# Fitting a nanobody to a strand surface on a YopX domain

The chemical problem on this Flavobacteriales YopX protein domain-containing protein was a mixed surface. Isoleucine and leucine side chains lay along exposed strands, interspersed with polar groups and bordered by loops carrying acidic residues. A binder on such a surface has to displace water without leaving polar atoms unpaired.

Target sequence: MTVEDLVGSYSVQGSNQEEDNSISYHGILTLSLDENNRIIAQWIIGDQLQNGTGFYKDQILVINFNYEGEDQKIYKGVAVYRCISKDQLDGFWSEKHGNTLYLGIEYCERIDRTEFLH

Starting nanobody (VHH): DVQLVESGGGLVQPGGSLRLSCAASGFTDSILIMGWFRQAPGKEREFIGAIRVKTGKTWYAYSEKGRFTISRDNSKNTLYLQMNSLRPEDTAVYYCAAFEIDPETNRLTIYWGQGTLVTVSS

Here is the predicted structure of the unmutated complex.
């Protein structure tokens, strides 16, 4: 599996940096490559847009992310995904201002079919 | 229920322009983001861009290189995609999407339109 195989959009479900890893947010992650084959990541999580850059090696995807909070300050963190396949990414993350005792989790699944809306 | 209906697709020559519309009905305050995707035959669905409903902030997939513009008419609940300098590789079914977060369960629901076909060919 190569970095090019990761390009595309994924549905995202995850939890915040809390003891309970119950799913608490959903969104979309889009992965693309820049002109040097570096990973560009963009998330839509709830009502927030998040950006990141990163790299891929040996089934591990690492992304430095940032977003603008409601207070208009920039928040930063790191997300790490184990790439189970090109269609499934299992990850965890930590942001600078989060609870340092816990990691957030993220499960990502590729969006590649049309289904009925319910 | 939220319903999305795309329109404006058709046949256009390379270098041409096209404006897609997405009419939304049943829109609620829980719809926070709307966006555009496309899917070419034999390829995976590709994100184009999105708009944050509350602020109007837009955001585009890195690969779009500035040829597409997203806008929204709040008074008509209509999302637009302006496409310029079209190329054959832009041929795809274009989908409108709305992202709803249930305030009680925090679940994401993605509403999709049926799509509108854009064909770029000389």
């Amino acid at each position: 599996m190569t970095v090019e195989d990761l390009v595309g959009s994924y549905s995202v479900q995850g939890s915040n940096q809390e003891e309970d890893n119950s799913i608490s947010y959903h969104g979309i992650l889009t992965l693309s490559l820049d002109e040097n084959n570096r990973i560009i990541a963009q998330w839509i999580i709830g009502d927030q847009l998040q950006n990141g850059t990163g790299f891929y090696k040996d089934q591990i995807l690492v992304i430095n992310f940032n977003y603008e909070g409601e207070d208009q300050k920039i928040y930063k963190g790191v997300a790490v995904y184990r790439c189970i396949s090109k269609d499934q990414l299992d990850g965890f993350w930590s942001e600078k201002h989060g609870n340092t005792l816990y990691l957030g989790i993220e499960y990502c699944e590729r969006i590649d079919r049309t289904e009925f809306l319910h | 229920d939220v319903q999305l209906v795309e329109s404006g697709g058709g046949l256009v020559q390379p270098g041409g322009s096209l404006r897609l519309s997405c009419a939304a009905s049943g829109f609620t305050d829980s719809i926070l983001i709307m966006g555009w995707f496309r899917q070419a035959p034999g390829k995976e669905r590709e994100f184009i861009g999105a708009i944050r409903v509350k602020t109007g902030k837009t955001w585009y997939a890195y690969s779009e290189k500035g040829r597409f513009t997203i806008s929204r008419d709040n008074s008509k609940n209509t999302l637009y995609l302006q496409m310029n300098s079209l190329r054959p590789e832009d041929t795809a079914v274009y989908y409108c999407a709305a992202f709803e977060i249930d305030p009680e369960t925090n679940r994401l629901t993605i509403y999709w339109g049926q799509g509108t076909l854009v064909t770029v060919s000389s």

Nothing here was measured; the structures were predicted, and every binding outcome was inferred from them. Numbering runs sequentially along each chain, not by an antibody scheme. Each round modified the parent, meaning the best design up to that point, and all substitutions were in the binder.

## 1. I33V

In CDR1, I33 rested against target D47. The binder with I33V was predicted to be comparable to the parent, which stayed. Valine touched target I44 as well as D47, so a slightly smaller aliphatic group apparently served equally well.

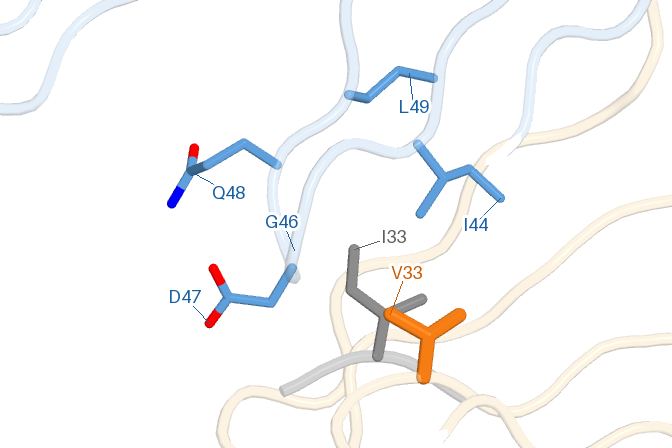
I33V, with the old side chain in gray, the new one in orange, and target residues including I44 and D47 in blue. Here and below, any dashes link polar atoms that lie close in one sampled model; the text follows the consensus of the predictions, so the two can differ.

## 2. L108Y and Y111H

In CDR3, L108 lay against target H26 and G27, while Y111 had no stable partner. Applied to the parent, the pair was computed to be binding-neutral and was not kept. Y108 retained those contacts and added target S11, to no evident benefit, while H111 remained unengaged.

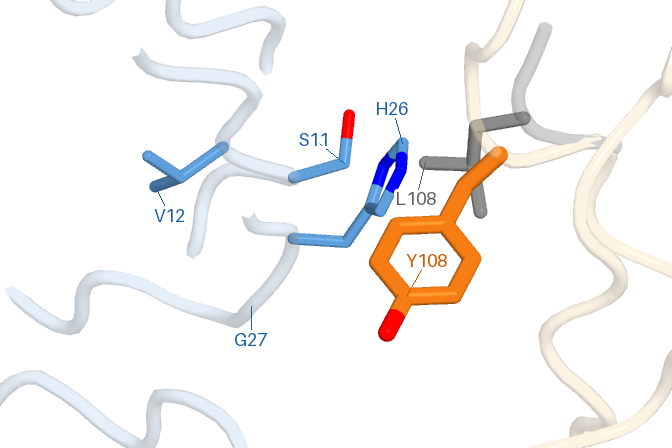
L108Y near target S11, H26 and G27, with the old binder overlaid on the new pose.

## 3. L32R

CDR1's L32 made no lasting contact with the target. When L32R was applied, predicted binding strengthened, and this became the parent. Arginine formed a salt bridge with target D47, probably helping by giving an idle position a polar partner.

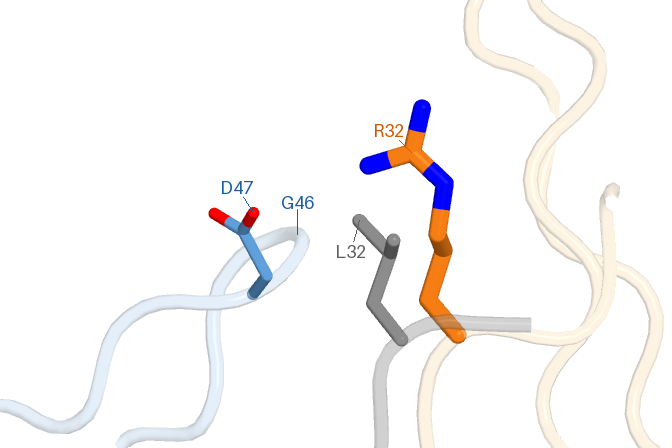
L32R beside target G46 and D47.

## 4. R107K

R107 in CDR3 only grazed target H26. Modelled engagement by the R107K variant was essentially unchanged, so arginine stayed. Lysine found no consistent partner, but it preserved the charge and there was little contact to lose.

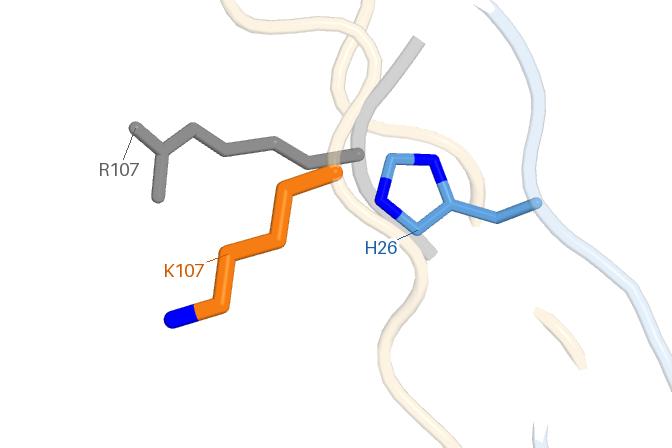
R107K near target H26.

## 5. I33W and T105N

I33 now leaned on target I44, while T105 in CDR3 had no regular contact. Once both substitutions were introduced, the predicted interaction strengthened, and both were carried forward. W33 covered target I44 and L49 and hydrogen-bonded to the G46 backbone, although binder F47 lost target I44. N105 merely brushed target H26. An indole offers both a broad nonpolar face and a hydrogen-bond donor, making it the likelier contributor, but this round did not isolate it.

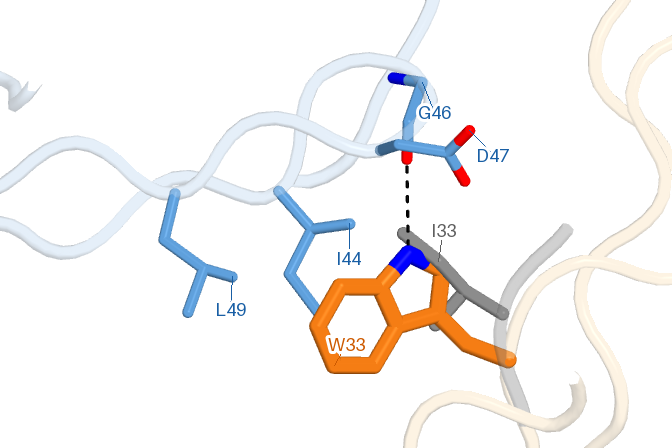
I33W among target I44, G46, D47 and L49.

## 6. I110D

CDR3's I110 sat against target I28, I111 and F116. With I110D, predicted affinity fell, and the substitution was dropped. Aspartate kept only a marginal contact with target I111, and binder W33 traded target L49 for G46. A short, charged group was probably a poor match for these hydrophobic neighbours.

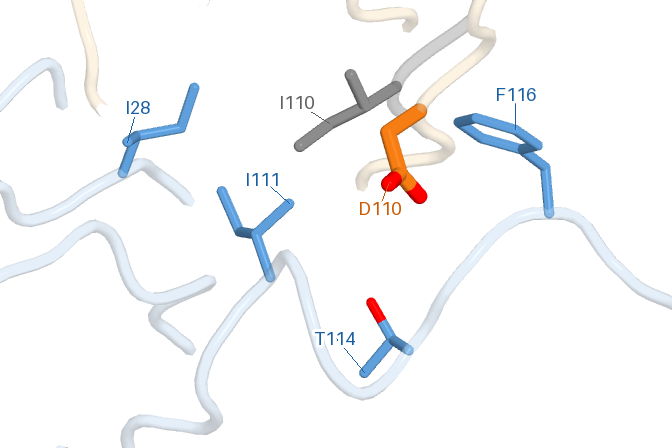
I110D near target I28, I111 and F116.

## 7. R32E and L108M

R32 held the salt bridge to target D47, and L108 touched target H26, G27 and I28. The doubly substituted binder was a stronger predicted hit and became the parent.

The pose shifted. E32 had no stable partner and M108 kept only target H26, but binder W33 gained target G27 and I45 while losing L49, and framework F37 reached target I111. The salt bridge from position 32 was evidently dispensable. The new seating may have outweighed its loss, though neither substitution can take sole credit.

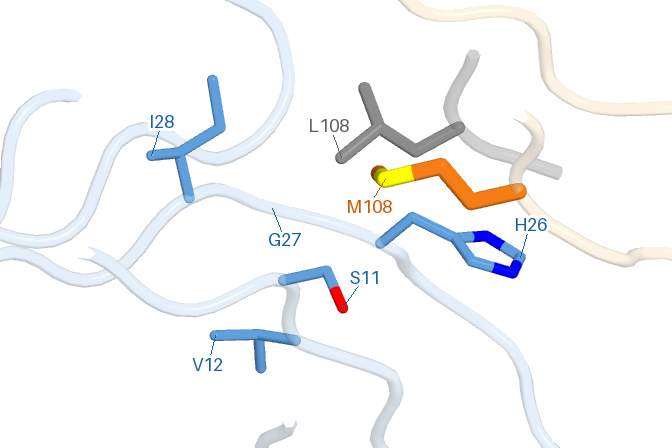
L108M near target H26, G27 and I28.

## 8. W33N

W33 lay across target G27, I44 and I45 and hydrogen-bonded to the G46 backbone. Applied to the parent, W33N was predicted to disfavor binding heavily and was discarded. Asparagine held no steady contact, binder T55 lost target D47, and binder W59 lost target L49. The large ring apparently both filled this site and supported the nearby CDR2 contacts.

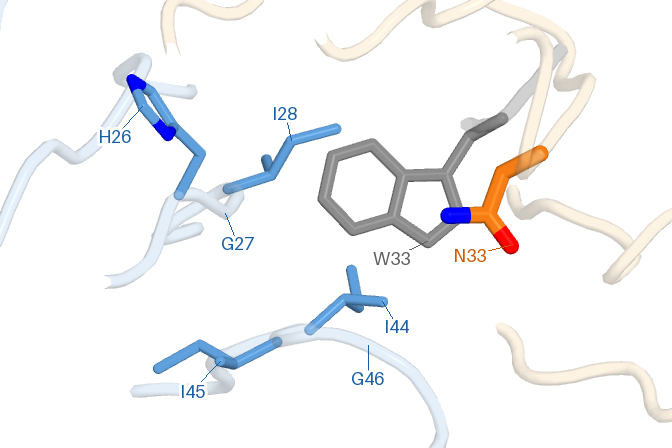
W33N facing target G27, I44, I45 and G46.

## 9. W33L and R52G

W33 occupied that same patch, while CDR2's R52 touched target G46 and formed a salt bridge with D47. When both were replaced, computed binding weakened greatly, so the parent stayed. L33 only skimmed target I28 and I44, and G52 lost the arginine's contacts. Leucine seemed too small to replace the indole, although the missing salt bridge could also have mattered.

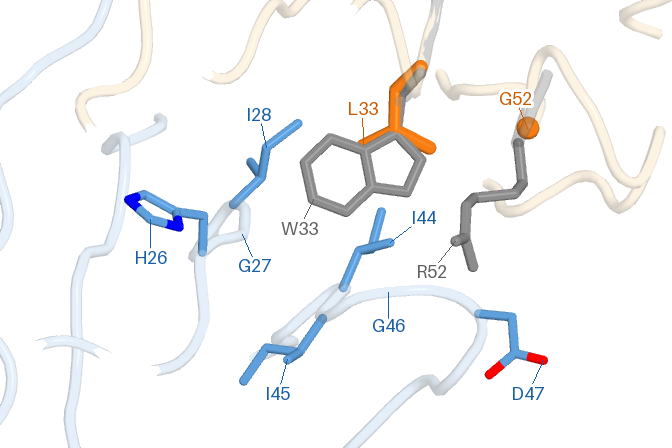
W33L and R52G with target I28, I44, G46 and D47.

## 10. E32A and W33I

E32 had no firm contact, whereas W33 spanned target G27 and I44 through G46. Predicted engagement by this variant waned sharply, and it was set aside. A32 remained unengaged, I33 scarcely reached target I44, and binder T55 lost target D47. Together with round 8, this suggested that position 33 needed reach as well as hydrophobicity.

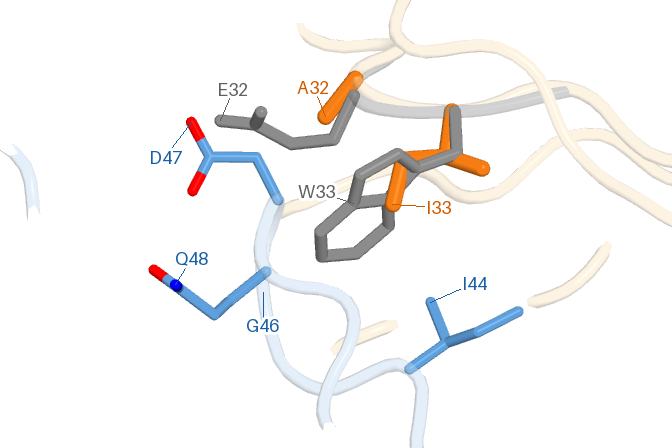
W33I and E32A near target I44, G46 and D47, with the old binder overlaid on the new pose.

## 11. W59Y and I110Y

CDR2's W59 covered target I44, D47 and L49, and I110 touched target I111. Once the tyrosines were introduced, the modelled interaction became much weaker, and neither was kept. Y59 preserved those contacts and even hydrogen-bonded to the target D47 backbone, but Y110 only grazed target S11 and I111. Binder W33 and T55 lost their hydrogen bonds, which may have cost more than the new one returned.

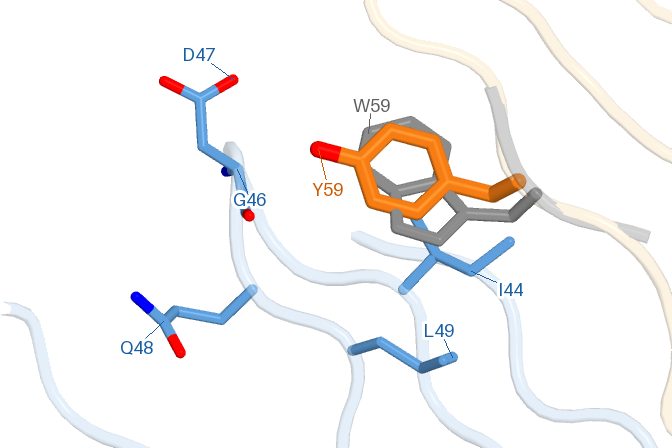
W59Y against target I44, D47 and L49.

## 12. F99Y

F99 in CDR3 nestled against target I28 and I111. With F99Y, predicted affinity fell steeply, so phenylalanine stayed. Tyrosine touched the same residues, but binder F37 and W112 lost target I111, and binder E44 lost its salt bridge to target K86. The added hydroxyl was probably hard to accommodate among the isoleucines and disturbed the surrounding packing.

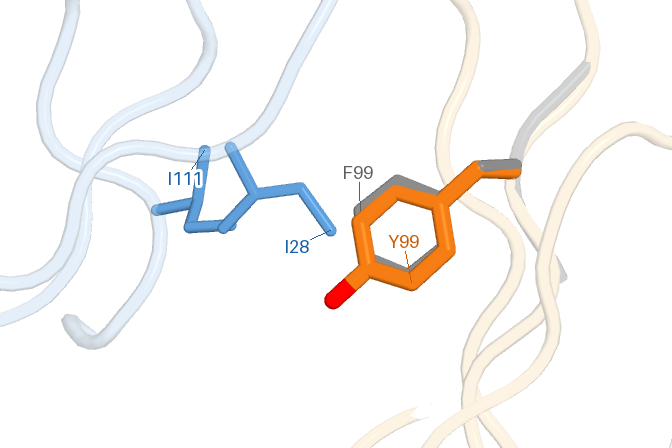
F99Y beside target I28 and I111.

## 13. W59R and M108N

W59 rested on target I44, D47 and L49, and M108 on target H26. The binder with both substitutions was a far weaker predicted hit and was dropped. In a shifted pose, R59 retained only target L49, while N108 hydrogen-bonded to target S11. Binder W33 also lost target G27 and I45, so the new polar contact apparently could not repay the lost packing.

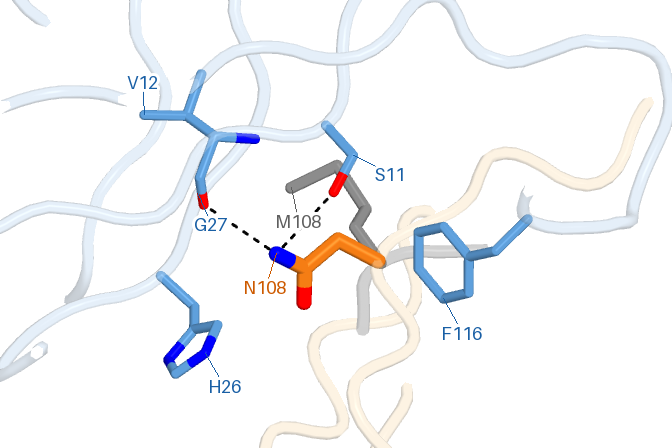
M108N near target S11 and H26, with the old binder overlaid on the new pose.

## 14. W59G and M108L

Again W59 started on target I44, D47 and L49, and M108 on target H26. Applied to the parent, this pair strongly disfavored computed binding and was not retained. L108 still touched target H26, but G59 hardly reached target L49. Removing the indole seemed the likelier cause, though the substitutions were not tested separately.

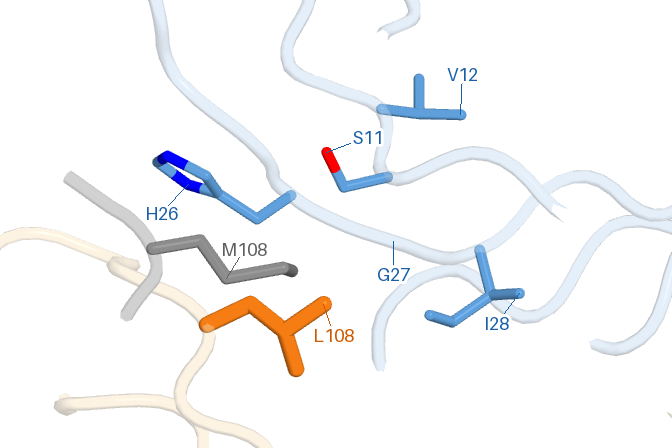
M108L near target S11, H26 and G27.

## 15. F99Y and R107E

F99 contacted target I28 and I111, while R107 brushed target H26. When both substitutions were applied, predicted binding weakened markedly, and the parent stayed. Y99 kept only target I28, and E107 had no stable partner. Round 12 suggested that the tyrosine alone could explain this, leaving the effect of the charge reversal unresolved.

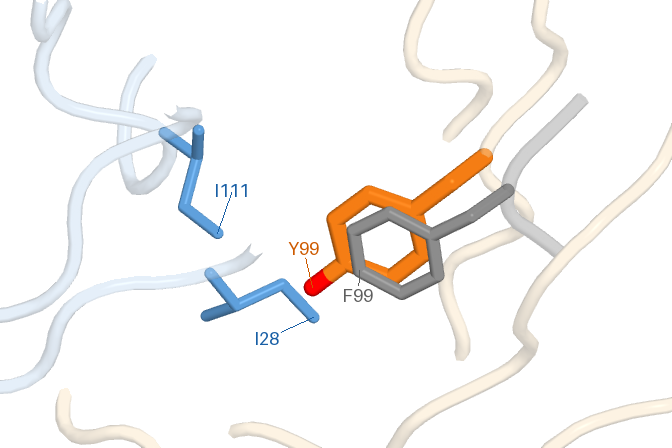
F99Y with target I28 and I111.

## 16. R107E and M108Q

R107 lightly touched target H26, and M108 lay against it. Modelled engagement by this variant waned greatly, and it was discarded. The new residues made much the same contacts, so local packing did not explain the drop. The effect may have been indirect, since binder W33 lost target G27 and I45 and binder T55 lost its hydrogen bond to target D47.

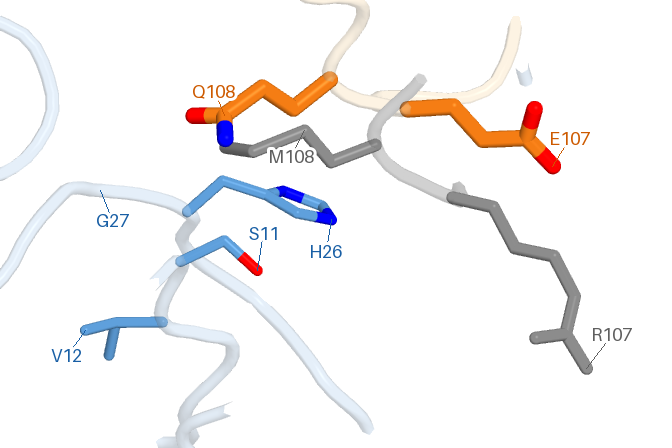
M108Q and R107E near target S11, H26 and G27.

## 17. A50Y and T55I

In CDR2, A50 had no lasting contact, while T55 touched and hydrogen-bonded to target D47. Once the pair was introduced, the predicted interaction weakened severely, and neither was kept. Y50 reached target I28 and I44, but I55 lacked the hydroxyl for the hydrogen bond. Binder W33 also lost target I45 and its bond to G46, perhaps because the tyrosine crowded it.

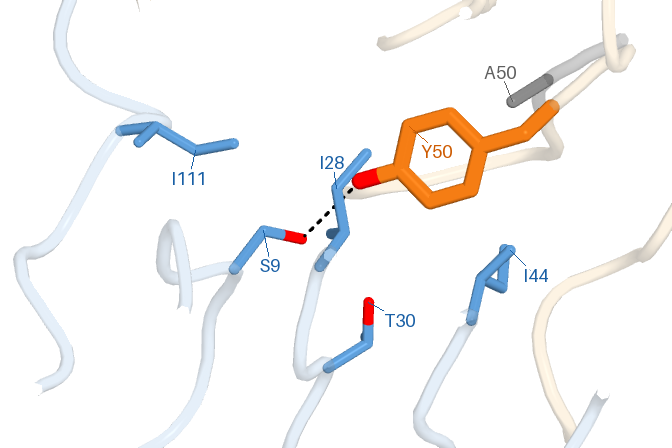
A50Y near target I28, T30 and I44.

## 18. N106H

CDR3's N106 hydrogen-bonded to the target I23 backbone and, through its own backbone, to target H26. With N106H, predicted affinity rose, and the substitution was kept. Histidine lay along target I23, S24, Y25 and H26 and hydrogen-bonded to H26. Binder E32 also gained a hydrogen bond to target H26 as binder M108 let go of it. The imidazole probably helped by adding a flat packing surface while remaining polar.

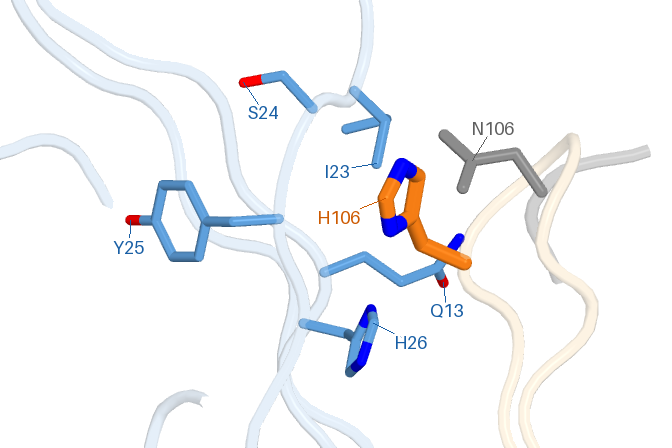
N106H alongside target I23, S24, Y25 and H26.

## What this target wants from a binder

Round 18 gave the best design, predicted to bind far better than the start. It carried L32E, I33W, T105N, N106H and L108M.

Final sequence: DVQLVESGGGLVQPGGSLRLSCAASGFTDSIEWMGWFRQAPGKEREFIGAIRVKTGKTWYAYSEKGRFTISRDNSKNTLYLQMNSLRPEDTAVYYCAAFEIDPENHRMTIYWGQGTLVTVSS

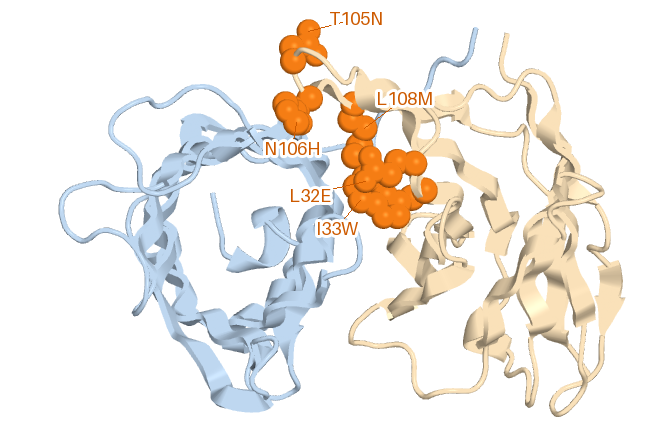
The final complex, with the target in pale blue, the binder in pale orange and the side chains that differ from the start as orange spheres.

The predictions favored broad rings over the target's strands: binder W33 across target H26 through I28, I44 and G46, binder W59 on target I44, D47 and L49, and binder H106 along target I23 through H26. They also favored nonpolar side chains at binder F99 and I110 beside target I111. Around that core, the best model paired binder R52, T55 and K57 with target D47, binder E32 with target H26, and binder R107 with target E109, although these polar contacts were not individually tested.

The clearest things to avoid were a small polar residue at binder position 33, a hydroxyl on the ring at 99 and a carboxylate at 110. Paired substitutions also argued, less directly, against aliphatic residues at 33, replacing W59, amides at 108 and bulk at 50. Above all, the predictions favored preserving the packing around the binder's tryptophans over adding an isolated contact elsewhere.